Designing a Minibinder for a GCN5-Related N-Acetyltransferase

How does a small protein hold on to a surface that mixes charged side chains, polar loop backbone and patches of hydrocarbon? Every polar group it covers gives up water and needs a new partner, and every nonpolar patch calls for a matching shape. That is the problem posed by this site on a GCN5-related N-acetyltransferase from Eubacteriales.

The target sequence is: MHIREANENDLYALLRLYTQLHDNPMPVPDDALRQLWQRMLRMDGQHALLGEEDGEIVSSCVLTVIPNLTHGQRPYALVENVITDGAHRGKGCATAVLHAAEDIAVREGCCKIMLLTASKLESTLRFYERAGYNRHDKTAFIRWLPE

We start from a 79-residue minibinder with three helices and an acidic loop after the first: GRELTEEEKRRALQGEDDDEEPSEAAKRYMIAYNFEQWARPFLELVKRAEAGDASVSPQDIEQLRKSLETYRERYLASQ

This is the structural model for those sequences.
Amino acid sequence: MHIREANENDLYALLRLYTQLHDNPMPVPDDALRQLWQRMLRMDGQHALLGEEDGEIVSSCVLTVIPNLTHGQRPYALVENVITDGAHRGKGCATAVLHAAEDIAVREGCCKIMLLTASKLESTLRFYERAGYNRHDKTAFIRWLPE
Amino acid sequence: GRELTEEEKRRALQGEDDDEEPSEAAKRYMIAYNFEQWARPFLELVKRAEAGDASVSPQDIEQLRKSLETYRERYLASQ
Repeated sequence: MHIREANENDLYALLRLYTQLHDNPMPVPDDALRQLWQRMLRMDGQHALLGEEDGEIVSSCVLTVIPNLTHGQRPYALVENVITDGAHRGKGCATAVLHAAEDIAVREGCCKIMLLTASKLESTLRFYERAGYNRHDKTAFIRWLPE
Repeated sequence: GRELTEEEKRRALQGEDDDEEPSEAAKRYMIAYNFEQWARPFLELVKRAEAGDASVSPQDIEQLRKSLETYRERYLASQ
């Protein structure tokens, strides 16, 4: 597996993966979508990481490094959109993507890296615990905002 | 192979990874699923271009066409 940061040409491969995340339909391409993607690629501290297998993008996460004034002014990082294609699970793909995200967070001086999951599947929760994420250290609160 | 139940389809589309490799039936389902995800936006863009919609990007059509062809080949190989 090859891990790299996304570029301009990865938009649709990533959107195809995202159809497997929270019933997120594939959008029809337009200029607004491409402009959003270009803005995301230019955002400081944001890293869209892709796992590539035989020329196919099969896994991804998005790492955001956030400046911070606590913890000795060390940044922290948030991981979102952890996804592995349904045909490629159980093969260490997300482990490799998360390790690459952790390497970036360490290089940037982050004091912590964190993620949230909507999954209730014990196999998924154990996977994150084996990747080093502690599910009992903090409490998360979610408020969904109006469209 | 047998068709997956609705629950098995939901698990194939759970998004997140774990240490459990999918069954061969689930892999075939995902290959077909991914092919469909490329086909839908491609066909919509072609339809709009044929209707004269100047906002349709030829680059988007070509990029989707290449991806669709790759997944078509995988789908046919999985039959």

Every structure here, and every gain, loss or tie, is a computational estimate rather than a measurement. Each design is made from the best so far, the incumbent, and compared with it. Swapped residues always belong to the binder, and the partners they touch belong to the target.

Q: Should M30L be avoided?

A: Yes, predicted binding drops. Met30, in the binder's second helix, lies against target Gln20, Gly86 and Ala87. Leucine keeps the last two but loses Gln20, perhaps because its branched side chain lacks methionine's reach.

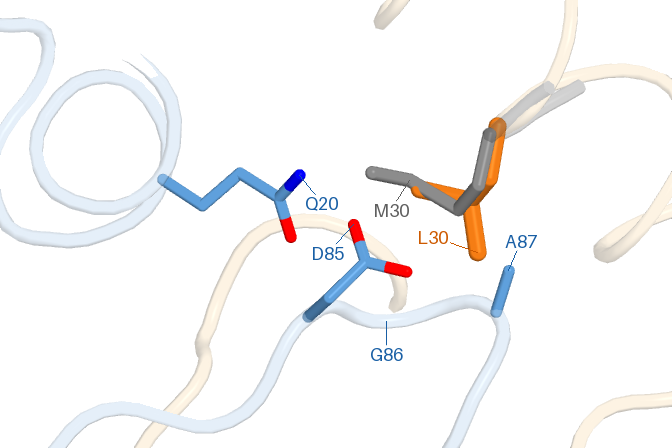
M30L beside target Gln20, Gly86 and Ala87, with the old side chain in gray, the new one in orange and target residues in blue. Dashes in these pictures mark polar contacts in a single prediction; only those that persist from model to model count as bonds in the text.

Q: How would D17M, N34Y and E44D change the interaction with the target?

A: They would be expected to weaken it. In the acidic loop, Asp17 hydrogen-bonds to target Thr84 and the backbone of Gly90 and Ala94, whereas methionine settles among Val82, Thr124, Phe127 and Tyr128. In the second helix, Tyr34 merely touches Gln20, where asparagine bonds to Arg16, Gln20 and Asp85, and the shorter Asp44 lets go of Val28. The binder also shifts. The new nonpolar contacts may not repay the lost hydrogen bonds.

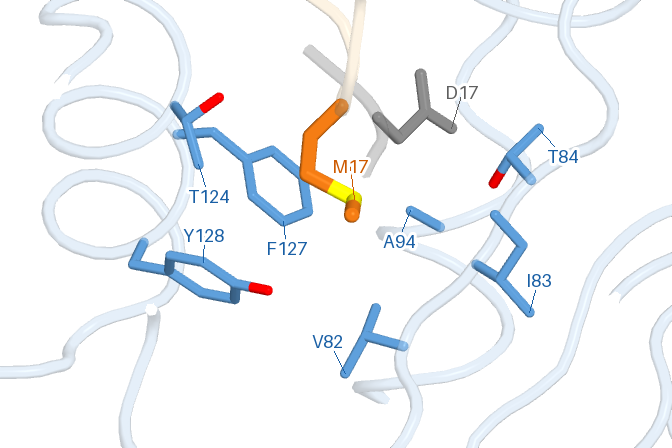
D17M among target Val82, Thr84, Ala94, Thr124, Phe127 and Tyr128.

Q: Is binding diminished in the design with Q14L, E16L, D18S and E44D?

A: Yes, greatly diminished in the prediction. Position 14 only grazes the target either way, but Leu16 cannot make glutamate's hydrogen bonds to target Thr117 and Tyr128. Ser18 gives up bonds to Gly90 and Ser123, and Asp44 hardly reaches Val28. Stripping polar anchors from the loop is a likely cause, though no swap is tested alone.

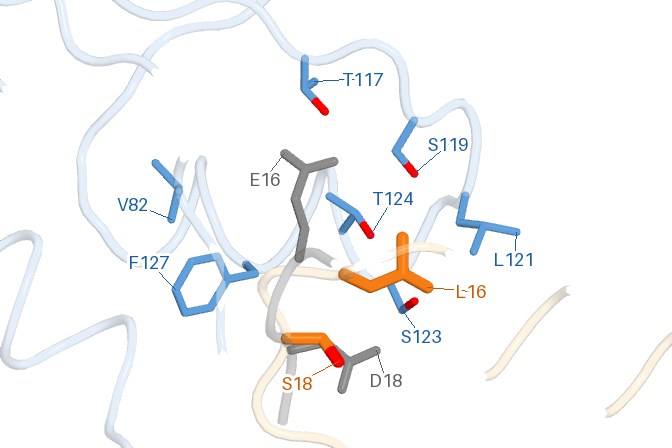
E16L and D18S near target Thr117, Ser119, Ser123 and Thr124.

Q: Is the combination of A12L, G15N, K27R and Y33R an upgrade?

A: No, a predicted downgrade. Leu12, in the first helix, keeps its backbone bond to target Arg89, but Asn15 loses the loop glycine's backbone bonds to Gln20 and Thr84. In the second helix, Arg27 bonds to the backbone of Ala87 while sitting near the like charge of Lys91. Arg33 holds Thr19 and trades Gln20 for a salt bridge with Asp23. The loosened loop and the repulsion may outweigh these gains.

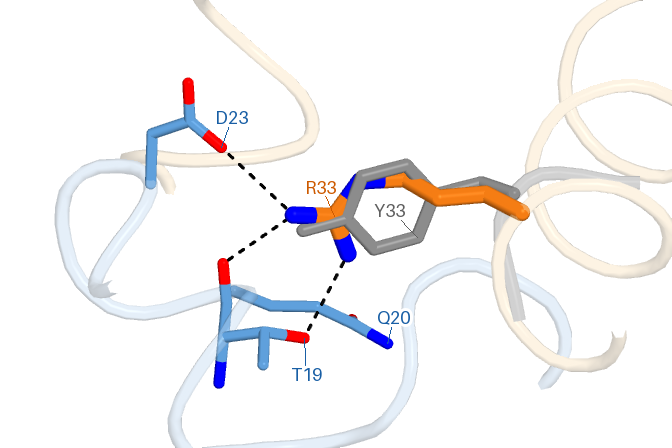
Y33R with target Thr19, Gln20 and Asp23.

Q: Should K27N be avoided?

A: Yes, modelled binding falls. Lys27 rests against target Ala87, which asparagine scarcely reaches. Lysine's long hydrocarbon stem probably supplies useful packing, and new contacts in the binder's loop do not make up the difference.

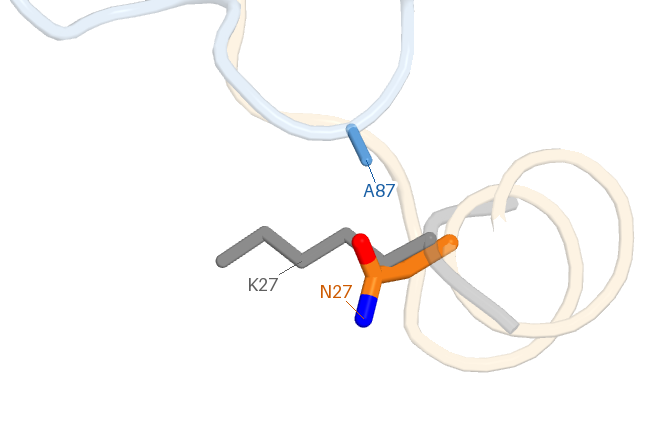
K27N next to target Ala87.

Q: How would A12K, E44D and L64D change the interaction?

A: They are predicted to weaken it severely. No reliable bound arrangement emerges, so we have only the old contacts: Ala12 bonds through backbone to target Arg89, Glu44 touches Val28, and Leu64, in the third helix, covers Tyr12 and Pro29. A carboxylate on that nonpolar patch is a plausible culprit, as is a lysine near Arg89.

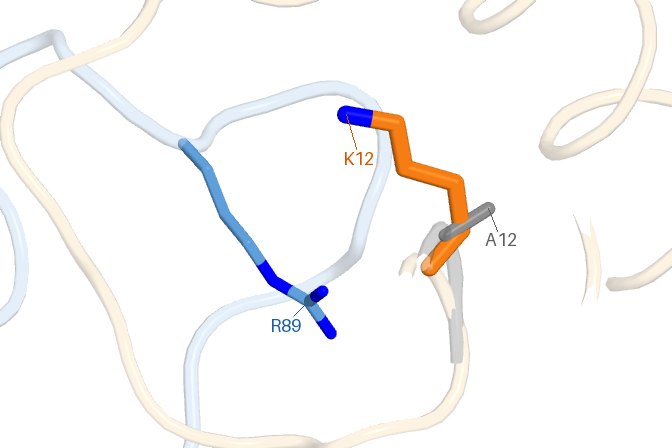
A12K shown with target Arg89.

Q: Is binding diminished with D17H, Y33I and Q37A?

A: Yes, computed binding is diminished. His17 exchanges aspartate's bonds to target Thr84, Gly90 and Ala94 for a bond to Thr124 and contact with Phe127. Ile33 loses tyrosine's hold on Thr19 and Gln20, and Ala37, one turn along, also falls away from Thr19. The smaller side chains seem to leave that part of the target uncovered, though the loop swap may share the blame.

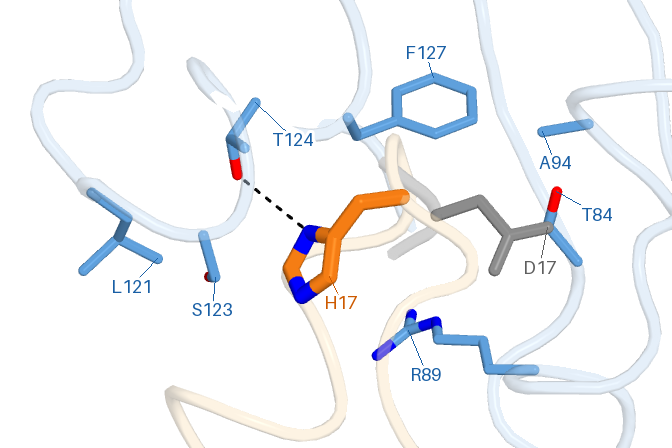
D17H among target Thr84, Arg89, Ala94, Thr124 and Phe127.

Q: Is W38F an upgrade?

A: Yes, a predicted upgrade. Trp38, in the second helix, lies on target Tyr12, Ala13 and Arg16. Phenylalanine keeps Tyr12 and Arg16 and meets Met26 in place of Ala13. The smaller ring may seat more comfortably, even though binder Asn34 loses its hydrogen bond to Arg16. This design becomes the incumbent, and Phe38 is carried forward.

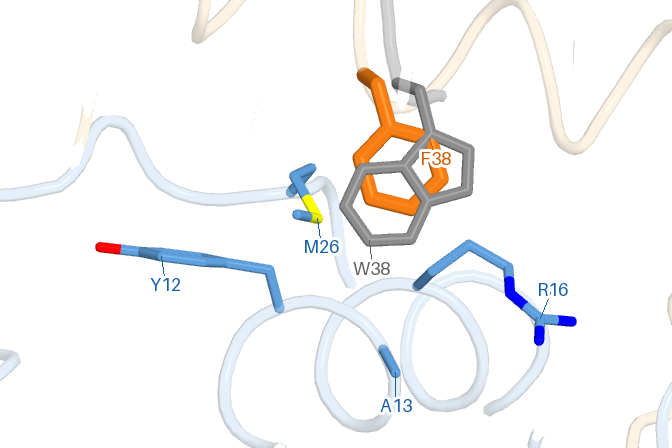
W38F against target Tyr12, Ala13, Arg16 and Met26.

Q: Should L64T be avoided?

A: Yes, binding is expected to drop. Leucine presses against target Tyr12 and Pro29, while threonine only brushes them. A short, partly polar side chain presumably covers these two rings less well.

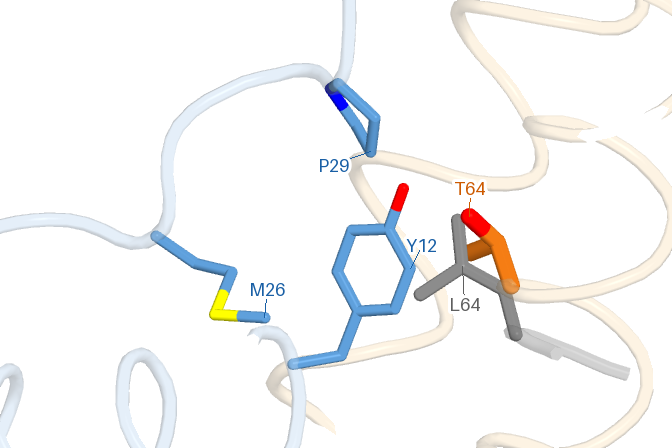
L64T near target Tyr12, Met26 and Pro29.

Q: How would D17M, E20L, K27H and N34H change the interaction?

A: They would weaken it sharply, by the prediction, which cannot place the binder with any confidence. Loop residue Glu20 has little contact to lose. Asp17, however, bonds to target Thr84, Gly90 and Ala94, Lys27 leans on Ala87, and Asn34 bonds to Gln20 and Asp85. Disturbing the loop and the second helix together may remove too much support.

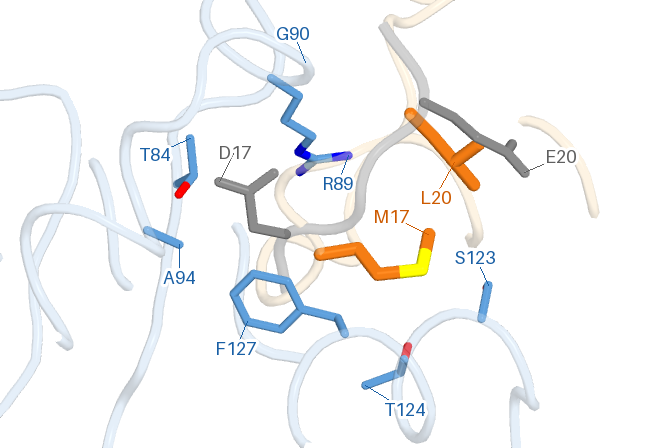
D17M and E20L shown with target Thr84, Arg89, Gly90, Ala94 and Ser123.

Q: Is binding diminished with G15N alone?

A: Yes, predicted binding is diminished. Gly15 pairs backbone to backbone with target Gln20 and Thr84. Asparagine keeps the Thr84 pairing, bonds to Gln20 in a different way and touches Arg89, but binder Arg11 and Asp17 lose their bonds to Arg89 and Thr84, respectively. Both designs with Asn15 suggest that a side chain here disturbs how the loop lies.

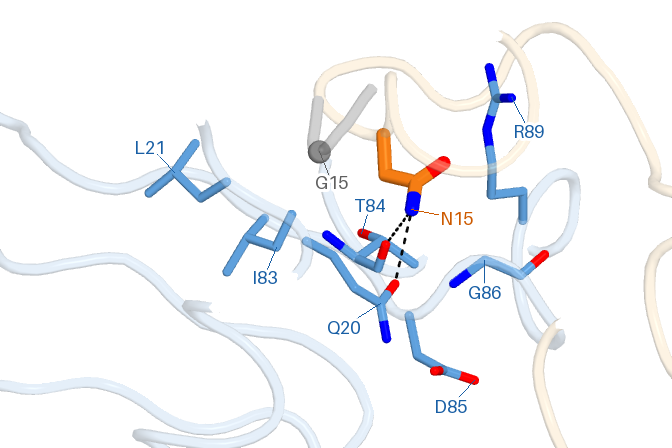
G15N among target Gln20, Thr84 and Arg89.

Q: Is the set Q14A, D17G and Q63E an upgrade?

A: Yes, a computed upgrade. In the third helix, Gln63 simply touches target Tyr12. Glutamate keeps that contact, reaches Asn9, forms a salt bridge with Arg34 and bonds to the backbone of Asp10, Leu11 and Tyr12. A target helix begins there, and the free amide groups at a helix's start generally welcome a carboxylate.

In the loop, Ala14 replaces packing against Arg89 with a backbone bond, while Gly17 surrenders aspartate's contacts. Glu63 is an appealing explanation, but its share cannot be separated. All three swaps pass into the new incumbent.

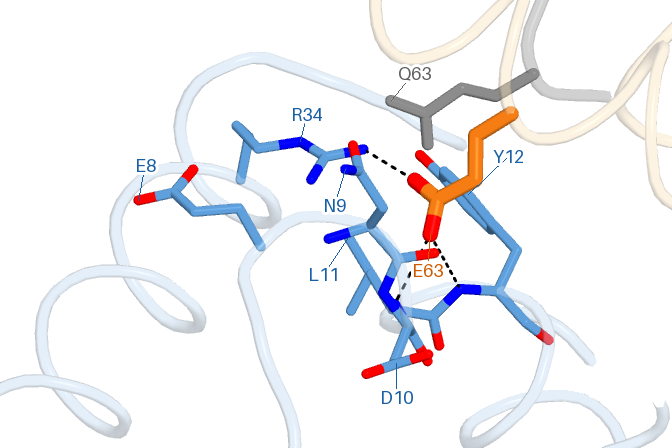
Q63E with target Asn9, Asp10, Leu11, Tyr12 and Arg34.

Q: Should L64M be avoided?

A: Yes, modelled binding drops. Both side chains lie on target Tyr12, so the local contacts do not explain the result. Elsewhere, binder Lys27 and Pro41 lose touch with Ala87 and Pro29, while binder Tyr71 gains Arg16, which may reflect a subtly different seating.

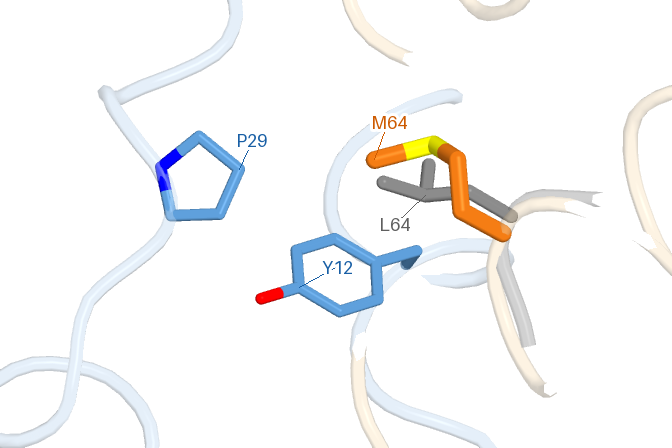
L64M beside target Tyr12 and Pro29.

Q: How would S55N change the interaction?

A: It likely wouldn't, as predicted binding is about the same. Ser55, in the loop before the third helix, skims target Asp31. Asparagine contacts Asp30 and Asp31 and bonds to the latter's backbone, but that may only repay the cost of displacing water. The incumbent stays, with its serine.

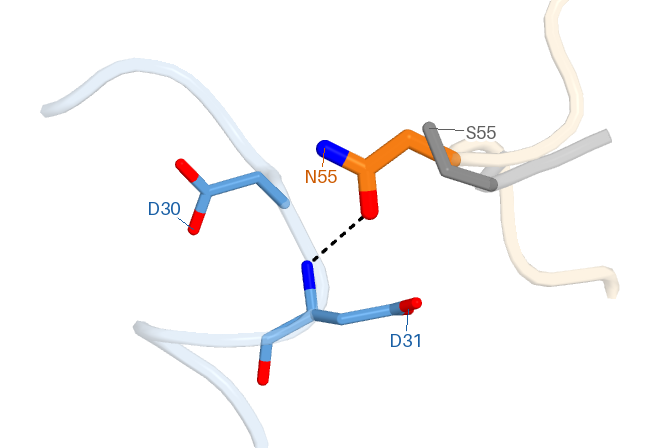
S55N next to target Asp30 and Asp31.

Q: Is binding diminished with D19G, E21P, S55N and Y71Q?

A: No, it is predicted to be enhanced. Gly19 gives up a hydrogen bond to target Ser123, while Pro21 settles on Gly90, which glutamate only grazes. Asn55 again meets Asp30 and Asp31, and Gln71, in the third helix, keeps tyrosine's bond to Glu56 without its packing.

Binder Gly17 now makes backbone bonds to Val82 and Thr84, and binder Asp18 makes one to Gly90. A flexible glycine and a rigid proline may help the loop fit, and S55N alone is neutral, but the credit belongs to the set. All four swaps are carried forward.

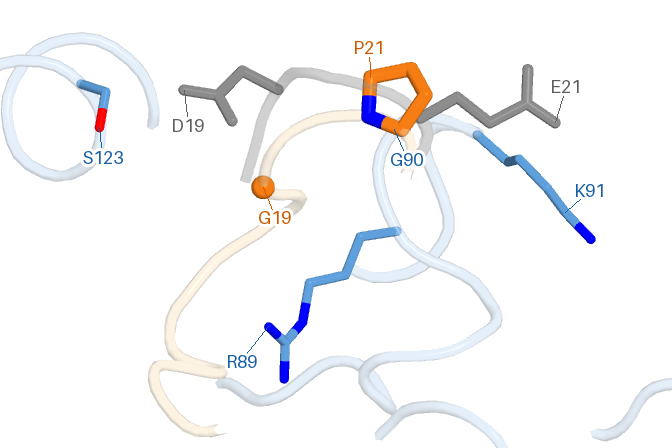
D19G and E21P near target Arg89, Gly90, Lys91 and Ser123.

Q: Is the combination of P22L, E63Y and Q71R an upgrade?

A: No, a steep predicted downgrade. Loop residue Pro22 rests on target Ala87 and Arg89, whereas leucine touches Gly86 instead. Tyr63 still contacts Tyr12 and bonds to the backbone of Ala13, but forfeits the Arg34 salt bridge and the bonds to Leu11 and Tyr12. Arg71 pairs with Glu56 yet brings positive charge close to Arg16. Poorer charge matching and a less constrained loop could both contribute.

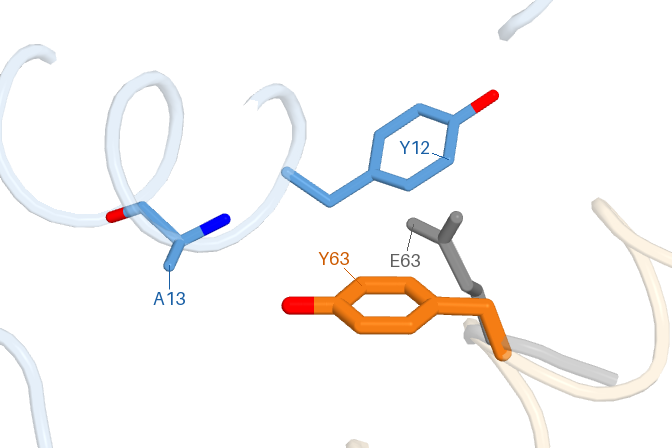
E63Y with target Tyr12 and Ala13, the old binder laid onto the new pose.

The best design overall carries Q14A, D17G, D19G, E21P, W38F, S55N, Q63E and Y71Q. It is predicted to bind far better than the start, with a confidently modelled interface.

Its sequence is: GRELTEEEKRRALAGEGDGEPPSEAAKRYMIAYNFEQFARPFLELVKRAEAGDANVSPQDIEELRKSLETQRERYLASQ

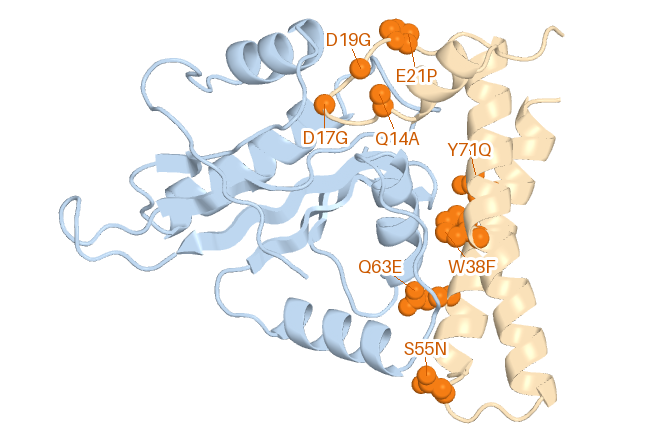
The final complex, with the target in pale blue, the binder in pale orange and the side chains that differ from the start as orange spheres.

So what does this target want from a binder? In the acidic loop, the predictions favor a backbone free to hydrogen-bond with target Gln20, Val82, Thr84 and Gly90. Glycine is preferred over asparagine at binder position 15, while Gly17, Gly19 and Pro21 are supported only in combination. Binder Glu16 and Asp18 supply polar anchors, the first to Thr117 and Tyr128 and the second to the stretch from Cys93 to Thr95.

Along the binder's helices, the predictions favor long side chains at Lys27 and Met30, phenylalanine over tryptophan at 38, and leucine at 64, with the last two against target Tyr12. Polar partners surround them: binder Asn34 for Gln20 and Asp85, Tyr33 for Thr19, Asp60 and Glu63 for Arg34, and Gln71 and Arg74 for Glu56.

They argue against shortening 27 or 30 and against polar residues, or even methionine, at 64. With less certainty, since these swaps come in groups, they also disfavor leucine at 16 or 22, bulky residues at 17, and aromatic rings at 34 or 63.